Scientist: The target is a DUF35 domain-containing protein from Actinomycetes: MMTDLTVDYYESLGRGQLVVQECGDCGALIMYPRYRCTECFSSNLGWRQVEGGGILHSFTIMRLGAPSGYEADLPYAVGIVKLDEGPQLLGRLWPGEDGTWDDYVCDARVTFKSAPAADVASRPAPWFERAKS

The starting minibinder is: SSLLERIQKENDRMVSILEVKLQMMDQEEDEKKADALRKQVKTADKDKLREIKEKLEELYKKNFAKGGSVEAHELMALFNHVAGNAIALMNQ

Computed backbone of the complex, before any changes:
């Protein structure tokens, strides 16, 4: 059941843990939960917590046109993070101390940071911040 | 970095965005259409990129009208931003 895997993933995020699936047969890492490995079709998939370091490959600031029910989140930033372990994912970005995203640039290092409690309640998503270099 | 290298970086970013979208899609005819468009991005000139963008926007509108996910909306917005950067570079 797809909902069972999704629940496990989002419960880990609620505990401040970023997880991926790892295939026990071929070692592939899979970001978005599946019942079968995308590389070898094995059903031998387990959960692996990742450190959450990676690079911000691309990002944008959502200023207008939020999906219905999320207009109160505007403005917010989203981006593709390529994890050091290989998988890539869509994540939200913490604003800097000045409340802006001015310190972000493409290809900069980022690290996973637990979501704000309010955003966890509204919709679960992985969040990242600019890594200290 | 040459103008060509900057354009290639934007195209690589578009490919990554579409790869993430494919990883979230759940066995739909739209996944096949999105994958075909993804394969065209790396070699697309500006006219082809505009065509790809239009087709993706049409695909997005179709899925949004059917209650598409928040993530699909955000991925399309990110793709449009990156595609806009690539087109701007090509117009220089």
């Amino acid at each position: 059941m797809m909902t069972d895997l999704t629940v496990d993933y989002y419960e880990s995020l609620g505990r401040g843990q970023l997880v991926v699936q790892e295939c026990g047969d071929c070692g592939a890492l899979i970001m978005y939960p599946r019942y079968r490995c995308t590389e070898c079709f094995s059903s031998n998939l387990g959960w692996r917590q990742v450190e959450g370091g990676g690079i911000l490959h691309s990002f944008t600031i959502m200023r207008l046109g939020a999906p219905s029910g999320y207009e109160a989140d505007l403005p917010y930033a989203v981006g593709i993070v390529k994890l050091d372990e290989g998988p890539q994912l869509l994540g939200r970005l913490w604003p800097g101390e000045d409340g802006t995203w001015d310190d972000y640039v493409c290809d900069a290092r980022v690290t996973f940071k637990s979501a704000p409690a309010a955003d966890v309640a509204s919709r679960p998503a992985p969040w990242f911040e600019r890594a200290k270099s | 970095s040459s103008l060509l290298e900057r354009i290639q970086k934007e195209n690589d970013r578009m490919v990554s965005i579409l790869e993430v979208k494919l990883q979230m899609m759940d066995q739909e005819e739209d996944e096949k259409k999105a994958d075909a468009l993804r394969k065209q991005v790396k070699t697309a000139d500006k006219d082809k990129l505009r065509e790809i963008k239009e087709k993706l926007e049409e695909l997005y509108k179709k899925n949004f009208a059917k209650g598409g996910s928040v993530e699909a909306h955000e991925l399309m917005a990110l793709f449009n931003h990156v595609a806009g950067n690539a087109i701007a570079l090509m117009n220089q």

Colleague: Every structure and binding outcome here is predicted rather than measured.

Scientist: Does Ile17→Val, in the binder's first helix, weaken the interaction?

Colleague: Yes, the predicted interaction weakens sharply. Ile17 only grazes the target's Ser58 and Ile80. Valine rests against Ile80, but the binder shifts and its Glu19 loses a hydrogen bond to target Gln88. The starting design remains the reference.

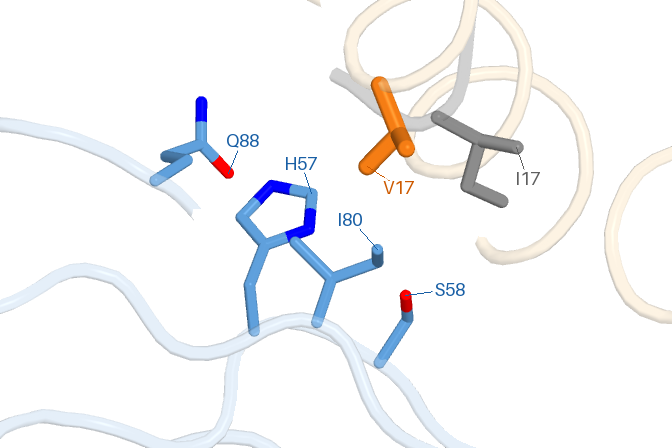
Ile17→Val near target Ser58 and Ile80, with the old side chain gray, the new one orange and target residues blue. Throughout, dashed lines are the polar contacts of just the one model drawn; the text follows the consensus of the predictions, so the two can differ.

Scientist: If Arg13→Asn were made in that helix, would binding suffer?

Colleague: Yes, predicted binding suffers badly, with no reliable placement of the binder. Arg13 hydrogen-bonds to the target's His57 backbone, lies against His57, Ser58 and Cys106, and forms a salt bridge with Asp107. Short, neutral asparagine probably cannot replace that reach and charge.

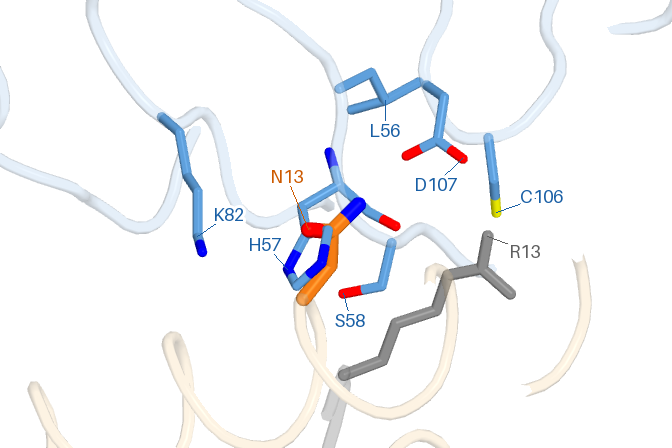
Arg13→Asn laid onto the reference pose, near target His57, Cys106 and Asp107.

Scientist: Is the Phe64→Tyr candidate, mutated in helix 3, a weaker or stronger partner?

Colleague: Apparently neither, by prediction. Phe64 just brushes target Pro67, and tyrosine makes no lasting contact, so the position looks peripheral. The reference stays.

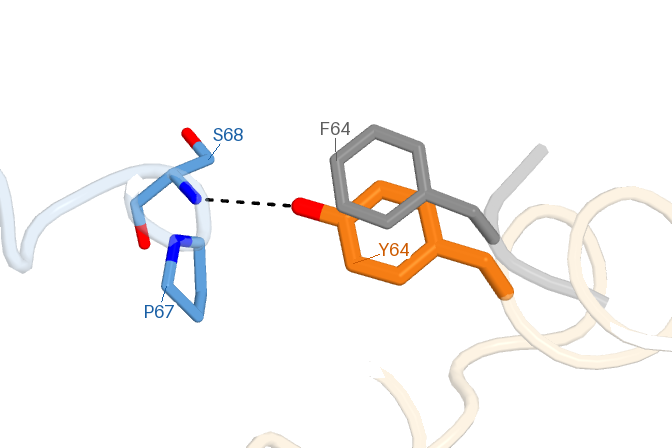
Phe64→Tyr near target Pro67 and Ser68.

Scientist: Leu22→Gln with Val70→Ile: good idea or bad idea for binding?

Colleague: Neither, really; modelled binding holds steady, and neither mutation is kept. Leu22 in helix 1 hardly reaches target Arg34, and glutamine has no stable partner. In helix 4, isoleucine meets the target's Pro67, Tyr70 and Arg123 just as the similarly branched valine does.

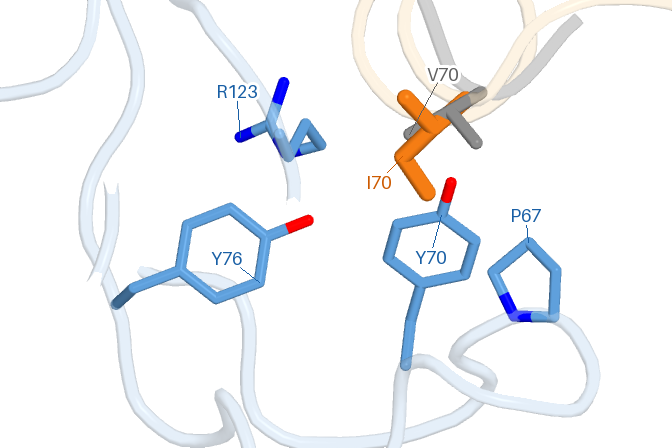
Val70→Ile beside target Pro67, Tyr70 and Arg123.

Scientist: Do Val70→Trp and Glu74→Ala, both in helix 4, weaken the interaction?

Colleague: No, the predicted interaction tightens, making this the new reference. Tryptophan trades the target's Pro67 and Arg123 for Leu90, Arg92 and Ala125, retaining Tyr70. Alanine touches target Val78 and Leu90 but gives up glutamate's hydrogen bond to Tyr76 and salt bridge to Arg123. Binder Glu71 also loses its Arg123 bridge. Added nonpolar contact may compensate, though neither mutation can be credited alone.

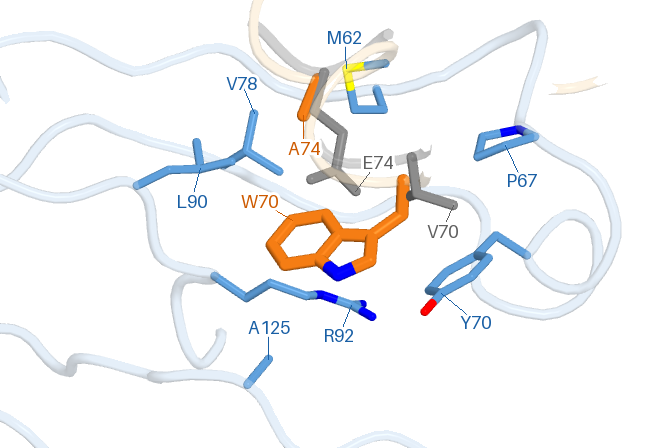
Val70→Trp and Glu74→Ala among target Tyr70, Val78, Leu90 and Arg92.

Scientist: With Met24→Gly and Trp70→Glu, would binding suffer?

Colleague: No, it is expected to hold steady. Glycine in helix 1 abandons methionine's contacts with target Tyr32 and Leu90, and of tryptophan's partners, glutamate keeps only Tyr70. A new salt bridge from binder Glu31 to target Arg34 might offset some of the loss. The reference is unchanged.

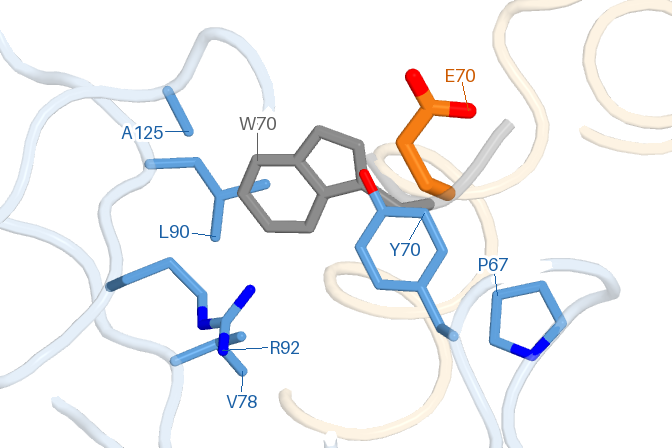
Trp70→Glu near target Tyr70, Leu90 and Arg92.

Scientist: Is the candidate with Glu31→Met, Ala34→Leu and Ala74→Glu a weaker or stronger partner?

Colleague: Stronger, the prediction suggests, and all three carry forward. Binder positions 31 and 34, in helix 2, make no lasting target contact before or after. Restored Glu74 hydrogen-bonds to target Tyr76 and pairs with Arg92, while binder Trp70 moves from Leu90 and Arg92 toward Pro67. Binder Asp12 gains a hydrogen bond to target His57. Glutamate suits those polar neighbours, but its share of the gain is unknown.

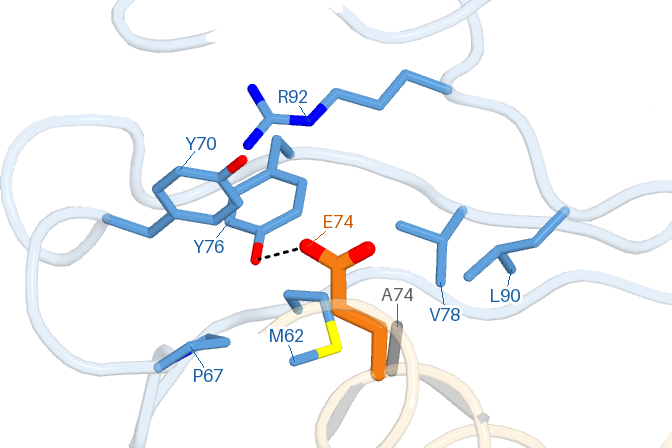
Ala74→Glu beside target Tyr76, Val78 and Arg92.

Scientist: Arg13→Val, Val20→Lys and Glu71→Tyr together: good idea or bad?

Colleague: Bad idea; predicted binding drops steeply and no dependable pose emerges. Besides removing Arg13's network, this puts a charge where Val20 nestles against target Tyr32, Ile80 and Gln88. It also replaces Glu71, which hydrogen-bonds to target Tyr10 and touches Leu90. Any of these could be responsible.

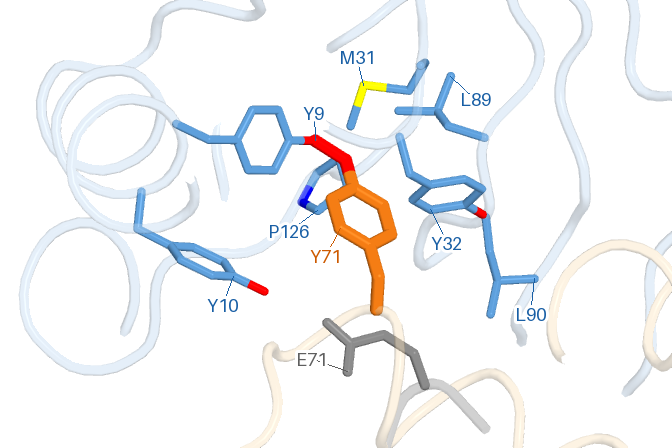
Glu71→Tyr near target Tyr10 and Leu90.

Scientist: Do Glu19→His, Glu74→Leu and His81→Leu weaken the interaction?

Colleague: Yes, severely in the prediction, leaving the binder's placement uncertain. In the reference, Glu19 hydrogen-bonds to target Gln88, Glu74 engages Tyr76 and Arg92, and His81 in helix 4 leans on Thr60. Leucine cannot make glutamate's polar bonds, but alanine was tolerated at 74, so that loss alone is an incomplete explanation.

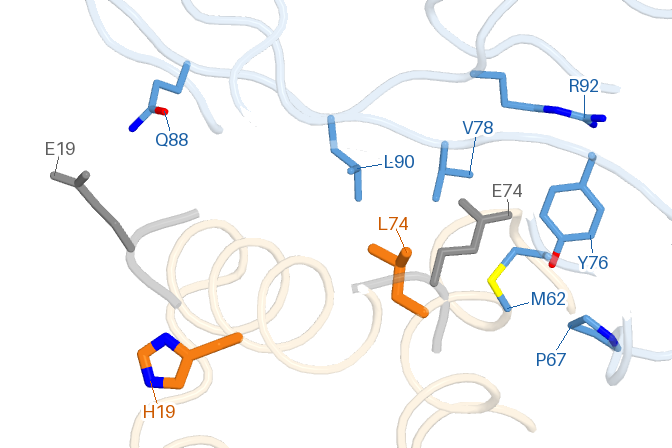
Glu74→Leu and Glu19→His near target Tyr76, Arg92 and Gln88.

Scientist: If Asp26→Gly were made in the loop after helix 1, would binding suffer?

Colleague: No, predicted binding actually improves, and this becomes the reference. Aspartate's salt bridge with target Arg34 disappears, glycine scarcely reaches that residue, and binder His73 leaves target Pro67. The contacts don't explain the gain; perhaps glycine lets the loop turn more comfortably.

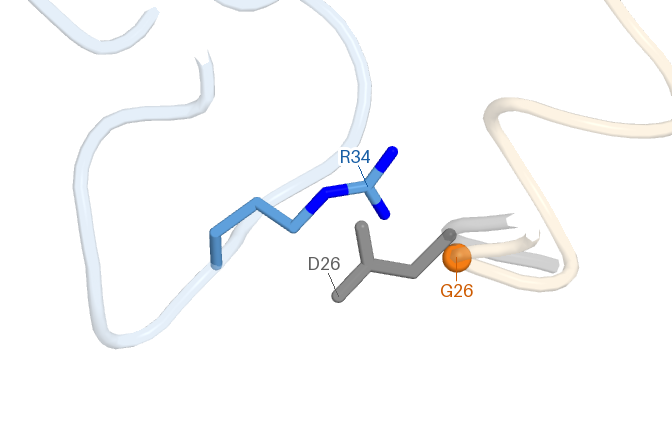
Asp26→Gly beside target Arg34.

Scientist: Is the Trp70→Val candidate a weaker or stronger partner?

Colleague: Neither, it appears from the model, so tryptophan stays. Both side chains meet the target's Pro67, Tyr70 and Arg123. Binder His73 regains Pro67, while Glu74 loses its bridge to target Arg92. The large ring seems dispensable here.

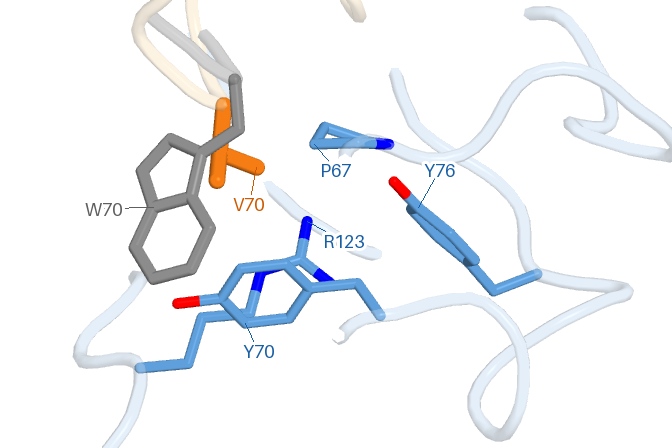
Trp70→Val beside target Pro67, Tyr70 and Arg123.

Scientist: Arg13→Leu, Val20→Ile and Leu78→Val: good or bad for binding?

Colleague: Bad; predicted affinity falls, and the pose shifts. Leu78 in helix 4 normally covers the target's strand residues Ser58, Phe59, Thr60, Gly79 and Ile80, whereas valine sits by Met62 and Val78. Leu13 takes over much of the vacated patch, without arginine's polar bonds. Ile20 exchanges target Ile80 for Leu89 and Leu90. The individual effects can't be separated.

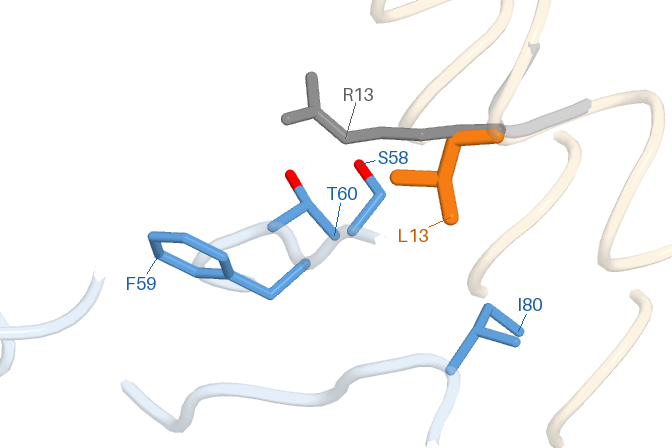
Arg13→Leu near target Ser58, Phe59, Thr60 and Ile80, with the old binder laid onto the new pose.

Scientist: Does Leu75→Lys, in helix 4, weaken the interaction?

Colleague: Yes, the computed interaction weakens. Leucine rests on target Leu90, while lysine only skims it and Tyr32. Binder Met24 also loses Leu90, and Trp70 leaves target Pro67 and Tyr70. A charge probably fits poorly on this hydrophobic patch.

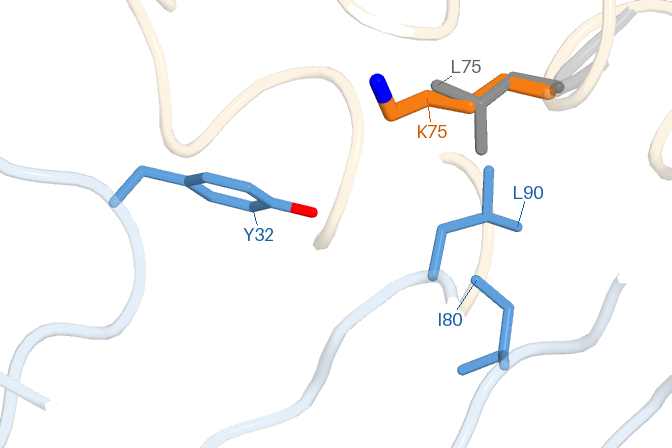
Leu75→Lys near target Tyr32, Ile80 and Leu90.

Scientist: With Arg13→Leu alone, would binding suffer?

Colleague: Yes, it is predicted to suffer. Leucine still touches target His57 and Ser58 but loses the backbone hydrogen bond and Asp107 salt bridge. Binder Asp12 and Ser16 also release His57. Since asparagine fares poorly too, the site seems to need arginine's length and charge together.

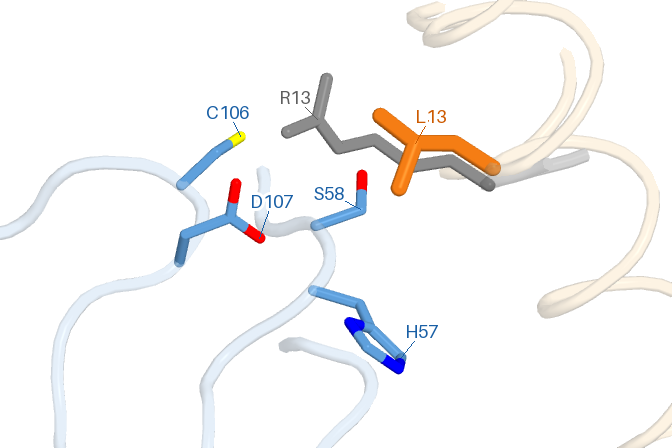
Arg13→Leu beside target His57, Ser58, Cys106 and Asp107.

Scientist: Is the Leu78→Phe candidate a weaker or stronger partner?

Colleague: Much weaker, according to the prediction. Phenylalanine keeps leucine's partners and adds target Val78, but binder Arg13 loses its hold on His57 and Cys106. The bulkier ring may prop the binder away from that anchor.

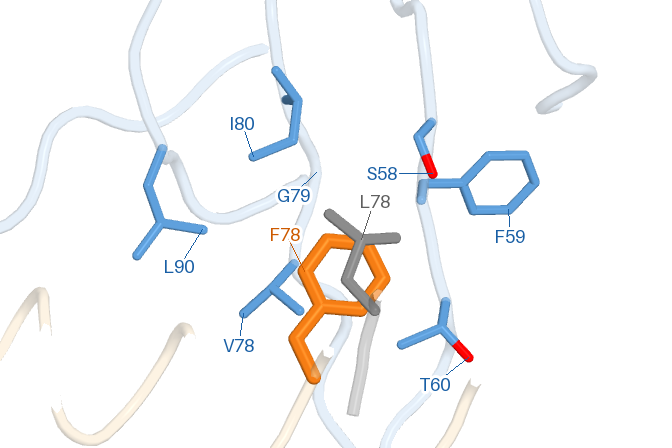
Leu78→Phe against target Ser58, Phe59, Thr60, Val78 and Ile80.

Scientist: Lys61→Met with Trp70→Val: good idea or bad?

Colleague: Neither; expected binding is level, so the reference stands. Position 61 in helix 3 has no persistent target contact with either side chain. Valine behaves as it does alone, keeping tryptophan's partners while binder Glu74 loses target Arg92.

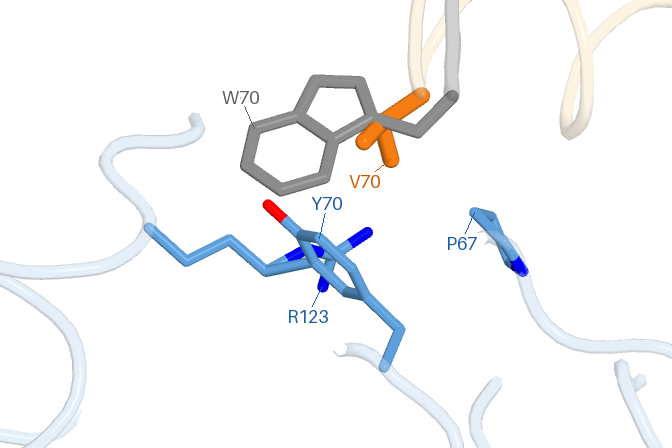
Trp70→Val near target Pro67, Tyr70 and Arg123.

Scientist: Do Lys21→Leu and Trp70→Val weaken the interaction?

Colleague: No, the modelled interaction is essentially unaffected, and neither is adopted. Position 21 in helix 1 stays clear of the target either way. Valine retains target Pro67 and Tyr70, and losing Arg123 has no evident cost.

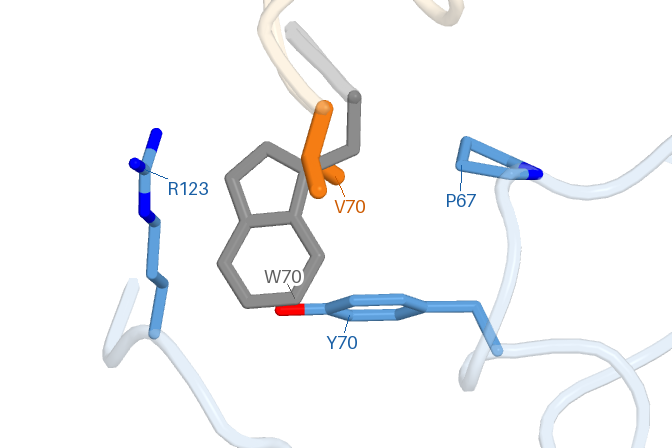
Trp70→Val with target Pro67, Tyr70 and Arg123.

Scientist: If Ser16→Tyr, Glu19→Met and Met24→Phe were made, would binding suffer?

Colleague: Yes, heavily by prediction, with no trustworthy pose. These helix 1 mutations remove Ser16's hydrogen bonds to target His57, Lys82 and Gln88, and Glu19's to Gln88, while putting a rigid ring where Met24 meets Tyr32 and Leu90. Tyrosine may crowd serine's polar niche, though no mutation is isolated.

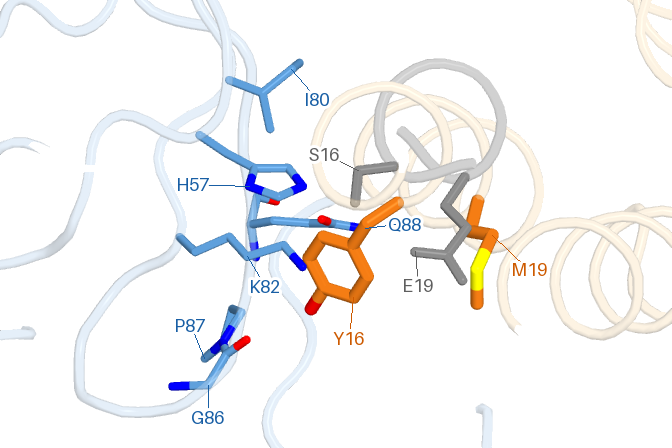
Ser16→Tyr and Glu19→Met laid onto the reference pose, near target His57, Lys82 and Gln88.

Scientist: Which design comes out best overall?

Colleague: The reference carrying Asp26→Gly, Glu31→Met, Ala34→Leu and Val70→Trp, predicted to bind far better than the start, with a confidently modelled interface: SSLLERIQKENDRMVSILEVKLQMMGQEEDMKKLDALRKQVKTADKDKLREIKEKLEELYKKNFAKGGSWEAHELMALFNHVAGNAIALMNQ

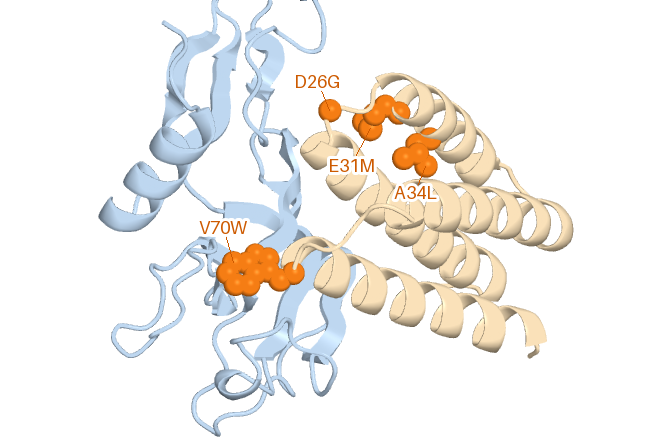
The final complex, target pale blue and binder pale orange, with side chains that differ from the start as orange spheres.

Scientist: So what does this target want from a binder?

Colleague: The predictions favor an interface carried by helices 1 and 4. In helix 1, they favor Arg13 reaching the target's His57 and Asp107, and isoleucine over valine at 17. They also support, less directly, small polar Ser16 and Glu19 by target Gln88, and hydrophobic Val20 against Tyr32 and Ile80.

In helix 4, they favor leucine at 75 on target Leu90 and at 78 across the strands around Phe59 and Ile80. Glu74 suits the target's Tyr76, Arg92 and Arg123 without appearing essential, and binder position 70 accepts varied side chains. In the loop, glycine is preferred to aspartate at 26.

The changes to avoid are replacing Arg13, putting a charge at 75 and enlarging 78 to an aromatic ring, since added contact in one place can cost an anchor elsewhere.